Reading the interface between a minibinder and SUS1

The starting design is a 71-residue minibinder made of two helices joined by a short loop. It lies against a mostly helical surface of its target, the transcription and mRNA export factor SUS1 from Pneumocystis. All structures and binding changes here are computed predictions, not measurements.

Target sequence: MSVPGETIVNLRAQVNQKLVESGAYERISSHLAKRLHECGWYSDMKDHTLFKVRHQEKPNFEALVKEIEPKGLATVPEDLKTEVLGMIRKFLEEVVTVDDVDNC

Starting binder sequence: NKKERMRRIERLFELAADYAVLGLQAPIVKPFFNEVIPDDAVEKKAQKIYNKHIKQFNETIEEIAELKAQQ

Co-folded model of the target and the binder:
Amino acid sequence: MSVPGETIVNLRAQVNQKLVESGAYERISSHLAKRLHECGWYSDMKDHTLFKVRHQEKPNFEALVKEIEPKGLATVPEDLKTEVLGMIRKFLEEVVTVDDVDNC
Amino acid sequence: NKKERMRRIERLFELAADYAVLGLQAPIVKPFFNEVIPDDAVEKKAQKIYNKHIKQFNETIEEIAELKAQQ
């Protein structure tokens, strides 16, 4: 007799474990980073951040990241967001076909 | 000399900016994976990388402060 709560938690753990072990997280994250460099996002964010860190008496990493985060999120190109979501959807389709639950 | 010290300070500010922008990796990627169930393994890996950048950033800022104190 299966325990539904444990089965769902196990599937969640398997999906996330496969995300890391298969290299999908790294591939998708690296692709995003490459595209952000190519479109000028990284250079713009670096110039913006450089101005802020130079003019702060006691820079704090977490505060600085939270300060630049709104601009960073808002300036990601929409066609790039669509592309990345497609890559994630493809990964999920692969995981679903592999993660069938055995009820025997 | 003063010119070399100022060039090093500028280079260190650029490194600090690089580490801060790299800190955006998790915030940018996280919304795309929010539909995937949260898991300790992914979160721990992301946190470890983030903490590495915190350390690198702090060491860079400390060196800047030391160089400025020599002025």
């Amino acid at each position: 007799m299966s325990v539904p709560g444990e089965t769902i938690v196990n599937l969640r753990a398997q999906v996330n474990q496969k995300l890391v072990e298969s290299g999908a997280y790294e591939r998708i994250s690296s692709h995003l980073a490459k595209r952000l460099h190519e479109c000028g996002w990284y250079s713009d964010m670096k110039d913006h951040t450089l101005f802020k860190v130079r003019h702060q008496e006691k820079p704090n990493f977490e505060a600085l990241v939270k300060e630049i985060e709104p601009k960073g999120l808002a300036t990601v190109p929409e066609d790039l967001k669509t592309e990345v979501l497609g890559m994630i959807r493809k990964f999920l389709e692969e995981v679903v076909t592999v993660d069938d639950v055995d009820n025997c | 000399n003063k010119k070399e010290r100022m060039r090093r300070i500028e280079r260190l500010f650029e490194l600090a900016a690089d580490y801060a922008v790299l800190g955006l990796q998790a915030p940018i990627v996280k919304p795309f994976f929010n539909e995937v169930i949260p898991d300790d393994a992914v979160e721990k890996k992301a946190q470890k990388i983030y903490n590495k950048h915190i350390k690198q950033f702090n060491e860079t800022i400390e060196e800047i402060a030391e160089l400025k104190a020599q002025q």

The binder's first helix supplies much of the interface. Near its beginning, Phe13 rests on target Val53 and Arg54. In the middle, Ala17 and Val21 sit against the target helix running from Trp41 past Leu50, while binder Asp18 makes polar contacts there. At the far end, binder Ile28, Phe32, Phe33 and Val36 cover a largely hydrophobic surface. The loop passes target Asn16, and the second helix runs back to meet target Pro59 and Phe61. Each candidate is made from the best design so far and compared with it, and substitutions always refer to the binder.

1. Will Pro27Ile/Tyr50Arg let the binder engage the target more strongly? No, the predicted strength is about the same. In the first helix, Pro27 touches target Glu69, whereas isoleucine finds no lasting partner. In the second, Tyr50 lies against target Phe61 and Glu62, and arginine keeps the Phe61 contact while forming a salt bridge with Glu62. A gain and a loss may cancel, or neither may matter much. The starting design stays in place.

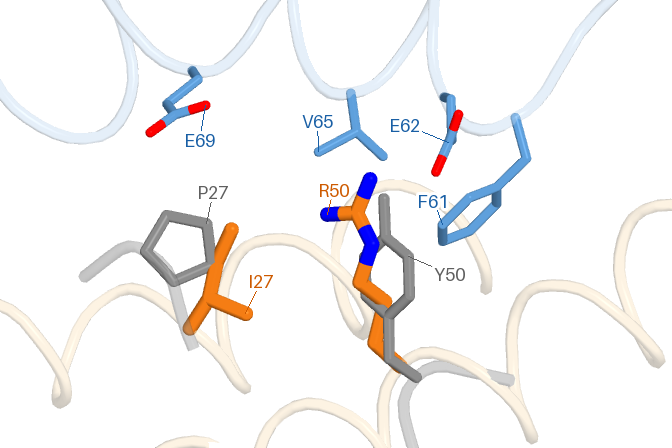
Pro27Ile and Tyr50Arg near target Phe61, Glu62, Val65 and Glu69, with old side chains in gray, new ones in orange and target residues in blue. Here and below, any dashes link polar atoms that lie close in one sampled model; the text follows the consensus of the predictions, so the two can differ.

2. Should we expect Asp39Ser to leave binding intact, or change it? The prediction is a change for the better. This loop position touches target Asn16 both before and after, so the contacts alone do not explain the gain. One possibility is that a small, neutral side chain is easier to hold against the target than a carboxylate, which is costly to separate from water. Ser39 is carried forward.

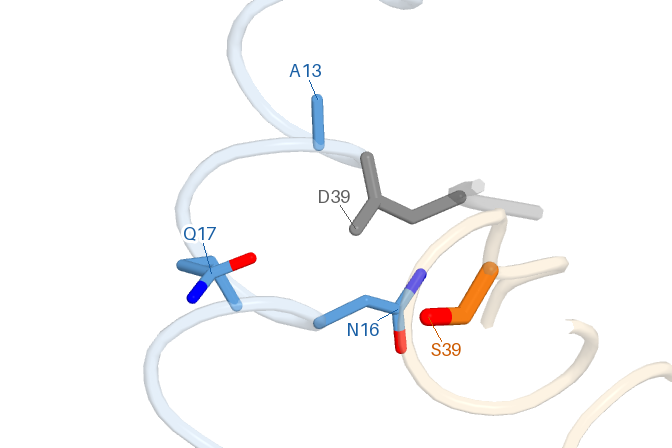
Asp39Ser beside target Ala13, Asn16 and Gln17.

3. Is Phe13Glu harmful or helpful to the complex? Neither, as it is modelled to be roughly neutral. Glutamate keeps the ring's contacts with target Val53 and Arg54 and adds a salt bridge to Arg54, as does neighboring binder Glu14. Meanwhile, binder Phe57 loses touch with target Val53. The new charge pairs may only repay the lost hydrophobic packing, and Phe13 stays.

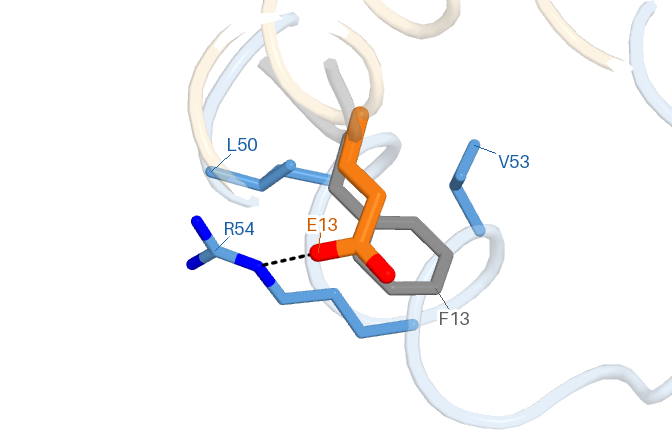
Phe13Glu with target Leu50, Val53 and Arg54.

4. Imagine a binder that differs from the best design so far only by Leu22Arg. How would its affinity compare? Its predicted affinity is lower. On the first helix, Leu22 only grazes target Tyr42, and arginine makes fuller contact with it. However, binder Asp18 loses its packing and salt bridge with target Lys46, and binder Pro27 parts from target Glu69. A positive charge one turn from Asp18 plausibly disturbs that existing charge pair. Leu22 is retained.

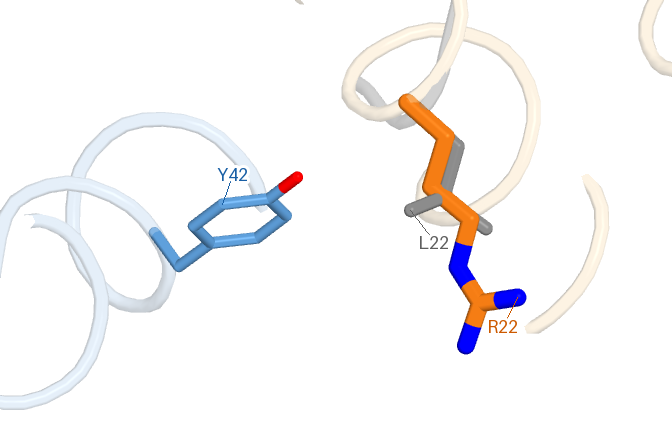
Leu22Arg next to target Tyr42.

5. Will Ile61Leu give the binder a stronger hold on SUS1? No, the computed hold is about as strong. Both side chains, late in the second helix, rest on target Pro59. They have the same size and similar hydrophobicity, and this contact seems indifferent to where the chain branches. The design keeps Ile61.

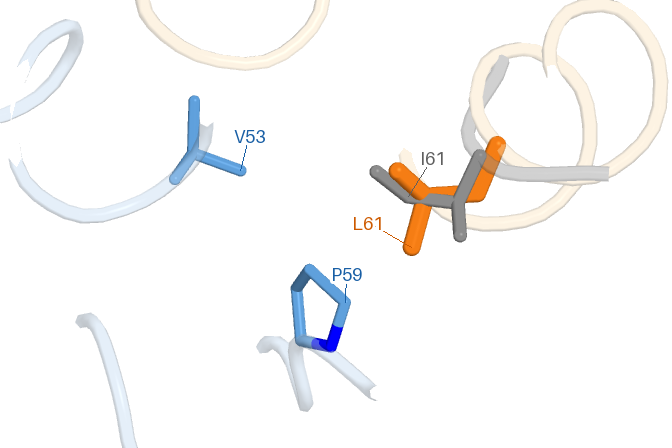
Ile61Leu near target Val53 and Pro59.

6. Does Phe57Asn leave binding as it is, or change it? It changes predicted binding greatly, for the worse. From the second helix, Phe57 reaches into a patch formed by target Val53, Pro59, Asn60, Phe61 and Leu64. With asparagine, the binder cannot be placed reliably on the target, so there are no trustworthy new contacts to describe. A small polar amide is probably a poor replacement for a broad ring on this mostly nonpolar surface. Phe57 stays.

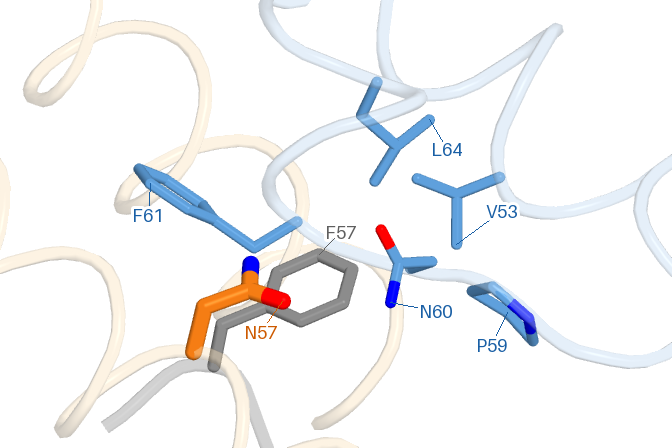
Phe57Asn among target Val53, Pro59, Asn60, Phe61 and Leu64.

7. Does Ala17Tyr help the complex or harm it? It is predicted to do considerable harm. Ala17 holds its methyl group against target Thr49 and Leu50. Tyrosine extends to target Val53 as well, but binder Phe13 loses target Val53 and Arg54, and binder Glu14 loses target Leu50. The helices seem to approach too closely here for a large ring, which gains contact at its neighbors' expense. The candidate is set aside.

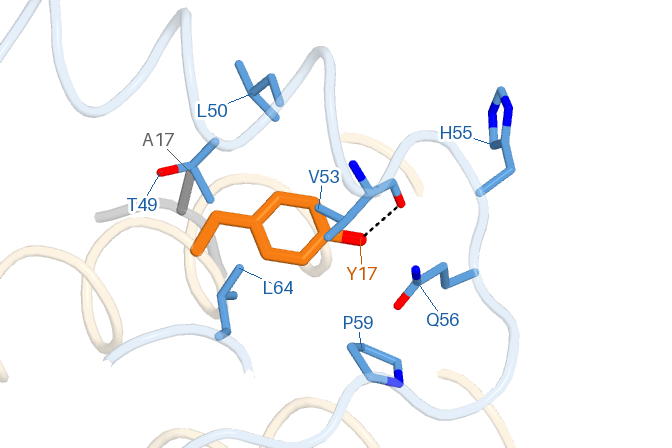
Ala17Tyr with surrounding target residues, including Thr49, Leu50 and Val53.

8. Suppose the only difference is Phe13Leu. Where does affinity end up? It is expected to be roughly unchanged. Leucine merely brushes target Leu50, Val53 and Arg54, where phenylalanine sits firmly on the latter two, and binder Phe57 again loses target Val53. Together with the glutamate result, this suggests that the ring at position 13 is dispensable. With no gain from replacing it, Phe13 remains.

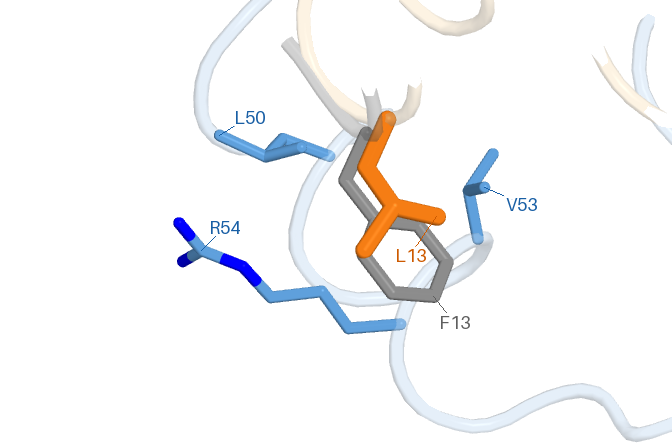
Phe13Leu beside target Leu50, Val53 and Arg54.

9. Will Val21Ile make the binder engage more strongly? No, about as strongly in the model. From the middle of the first helix, both residues meet target Trp41, Tyr42, Met45, Lys46 and Thr49. The site apparently has room for an extra carbon but offers little reward for it, so Val21 is kept.

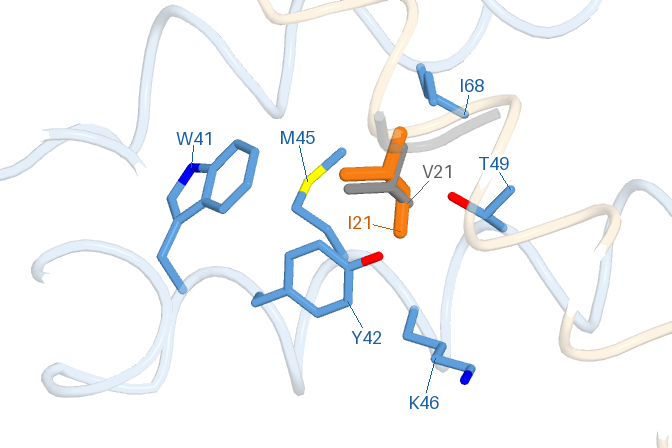
Val21Ile among target Trp41, Tyr42, Met45, Lys46, Thr49 and Ile68.

10. Should we expect Ile54Lys to preserve binding or shift it? Predicted binding shifts for the better. On the second helix, Ile54 touches only target Phe61. Lysine keeps that contact and also reaches target Glu62, forming a salt bridge. Its hydrocarbon stem and charged tip plausibly suit a spot where an aromatic ring adjoins an acid. Lys54 joins Ser39 in the best design so far.

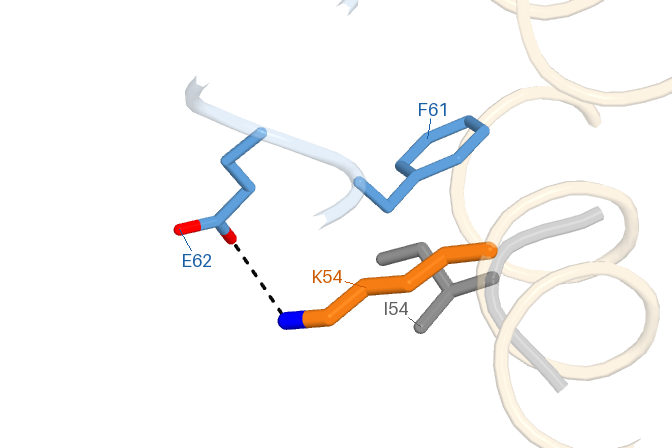
Ile54Lys with target Phe61 and Glu62.

11. Is Val29Leu/Pro31Lys harmful or helpful? It is computed to be helpful. Toward the end of the first helix, Val29 touches target Tyr25, while leucine also reaches target Ser29 and Leu32. Pro31 has no consistent partner, but lysine lies against target Leu73. Nearby contacts rearrange too: binder Gln25 gains target Leu36 and Trp41, for example, and binder Phe32 loses target Leu85. Fuller packing could explain the gain, as could removing a proline that interrupts the helix's hydrogen bonds. Neither substitution is tested alone, so the credit cannot be assigned, and both are carried forward.

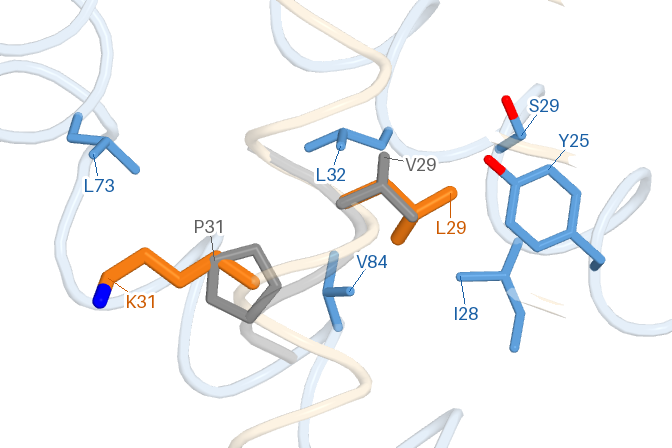
Val29Leu and Pro31Lys near target residues including Tyr25, Ser29, Leu32 and Leu73.

12. Picture this updated binder with just Ala20Thr added. How does its affinity compare? The predicted affinity is comparable. Ala20, on the first helix, contacts target Leu64, and threonine adds target Thr49 and Val65. At the same time, binder Val21 loses Thr49 and binder Ile28 loses target Gly72. The slightly larger side chain seems to redistribute packing without improving it, and Ala20 stays.

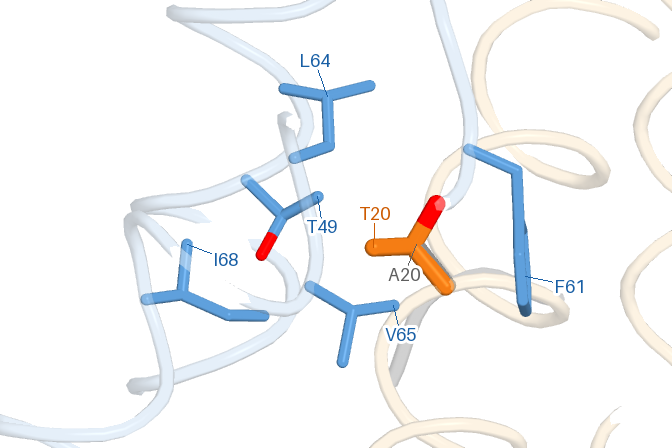
Ala20Thr with target Thr49, Phe61, Leu64, Val65 and Ile68.

13. Will Lys54Arg strengthen the interaction? No, its modelled strength is about the same. In the best design so far, Lys54 still rests on target Phe61 but no longer shows its salt bridge to target Glu62. Arginine makes both contacts, with no clear benefit. A long, positive side chain seems to suit the site, though that particular bridge may not be the whole reason. Lys54 is retained.

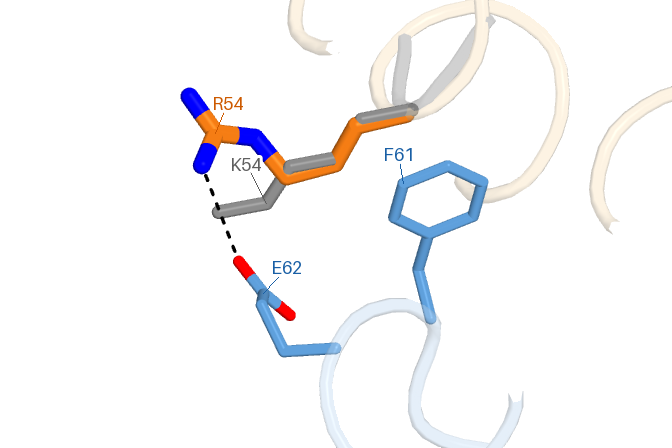
Lys54Arg beside target Phe61 and Glu62.

14. Would Asp18Glu/Tyr50Ala leave binding intact, or alter it? Binding is predicted to become much worse. Asp18 makes a hydrogen bond to target Tyr42 and both packing and a salt bridge with target Lys46, whereas the longer glutamate keeps only the hydrogen bond. On the other helix, Tyr50 covers target Phe61 and Val65, while alanine hardly reaches Phe61. Either loss could be responsible, or both, and neither substitution is kept.

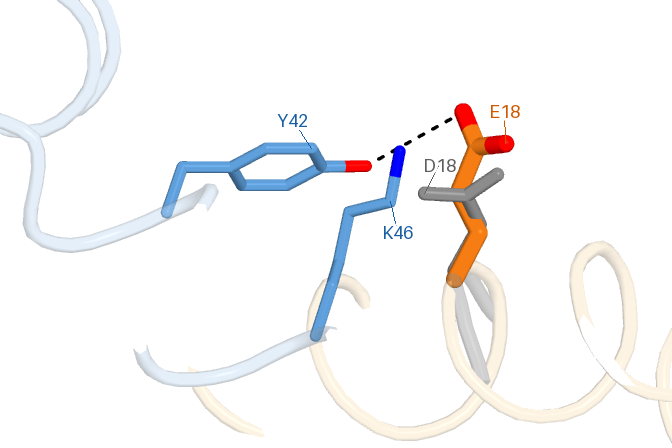
Asp18Glu with target Tyr42 and Lys46.

15. Is Ser39Tyr good or bad for the complex? The model finds it very harmful. In the best design so far, Ser39 forms a hydrogen bond with target Asn16. Tyrosine spreads over target Arg12, Val15 and Asn16 but gives up that bond. Its loop neighbors lose contacts too, with Ile37 leaving target Leu11 and Pro38 leaving target Arg12. The bulky ring probably disturbs how the loop sits, and Ser39 stays.

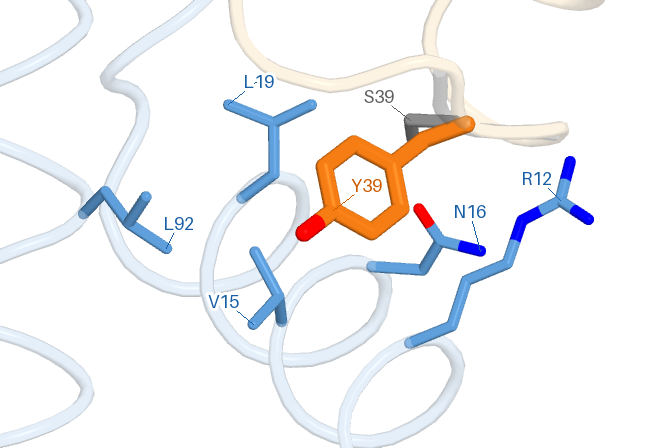
Ser39Tyr among target Arg12, Val15, Asn16, Leu19 and Leu92.

16. Imagine changing only Phe13Glu/His53Tyr. What happens to affinity? The computed affinity is roughly unchanged. As before, Glu13 and binder Glu14 form salt bridges with target Arg54, while binder Phe57 loses target Val53. On the second helix, histidine and tyrosine both lean on target Phe61. Since Phe13Glu alone is neutral in an earlier background, the exchange of rings at position 53 probably matters little too. Neither is adopted.

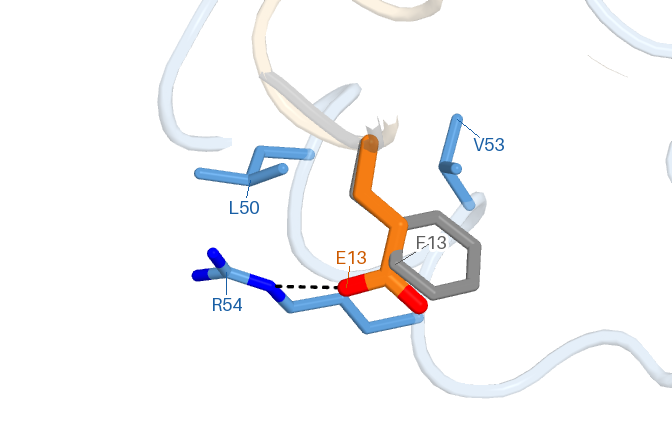
Phe13Glu near target Leu50, Val53 and Arg54.

17. Will Ile28Thr let the binder grip the target more strongly? No, it is expected to grip less strongly. From the first helix, Ile28 contacts target Trp41, Gly72 and Leu73, of which threonine retains only Leu73. Binder Gln25 also loses target Leu36 and Trp41, and binder Phe32 loses target Val76. A smaller, more polar residue appears to underfill this hydrophobic patch and loosen the packing around it. Ile28 is kept.

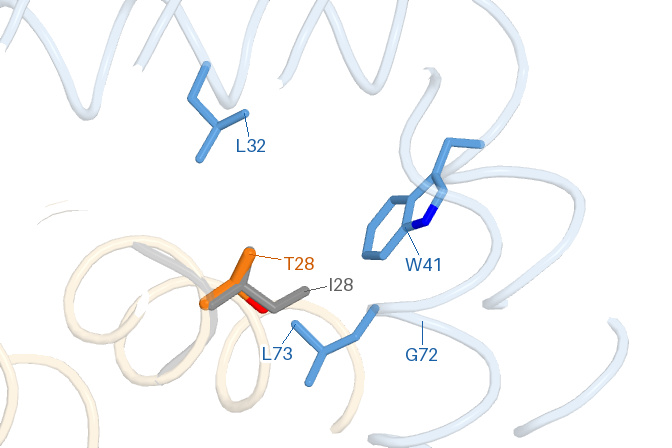
Ile28Thr with target Leu32, Trp41, Gly72 and Leu73.

The best design overall is candidate 11, which carries Val29Leu/Pro31Lys/Asp39Ser/Ile54Lys. Its predicted binding is far better than that of the starting design, and its interface is modelled with confidence.

Final binder sequence: NKKERMRRIERLFELAADYAVLGLQAPILKKFFNEVIPSDAVEKKAQKIYNKHKKQFNETIEEIAELKAQQ

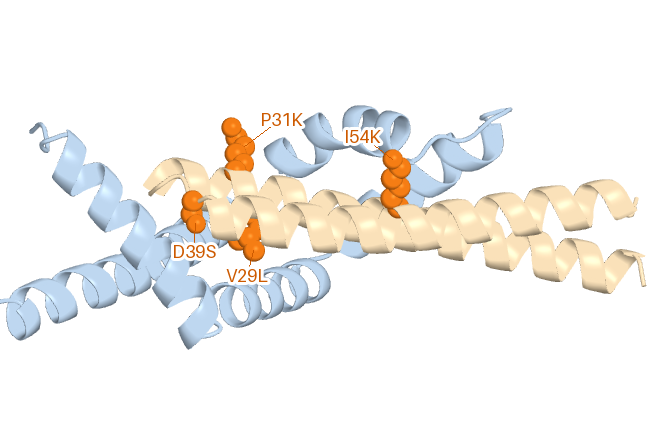
The whole final complex, with the target in pale blue, the binder in pale orange and the side chains that differ from the start as orange spheres.

So what does SUS1 want from a binder? The predictions favor hydrophobic anchors on both helices: a large ring at binder position 57 for the patch around target Pro59, Phe61 and Leu64, and isoleucine at 28 against target Trp41 and Leu73. Nearby, they favor binder Leu29 and Lys31 as a pair. At position 54 they prefer lysine or arginine, facing target Phe61 and Glu62. Small residues suit the close approaches, with alanine at 17 against target Thr49 and Leu50, and serine at 39 beside target Asn16.

It also looks prudent to keep binder Asp18 paired with target Tyr42 and Lys46, and a sizable side chain at 50 on target Phe61, although their separate contributions are unresolved. Binder positions 13, 20, 21, 53 and 61 tolerate the alternatives tried. The predictions disfavor bulky rings at 17 and 39, smaller polar residues at 28 and 57, and arginine at 22. Across these candidates, an added contact is a poor guide by itself, because what the neighboring residues lose can matter just as much.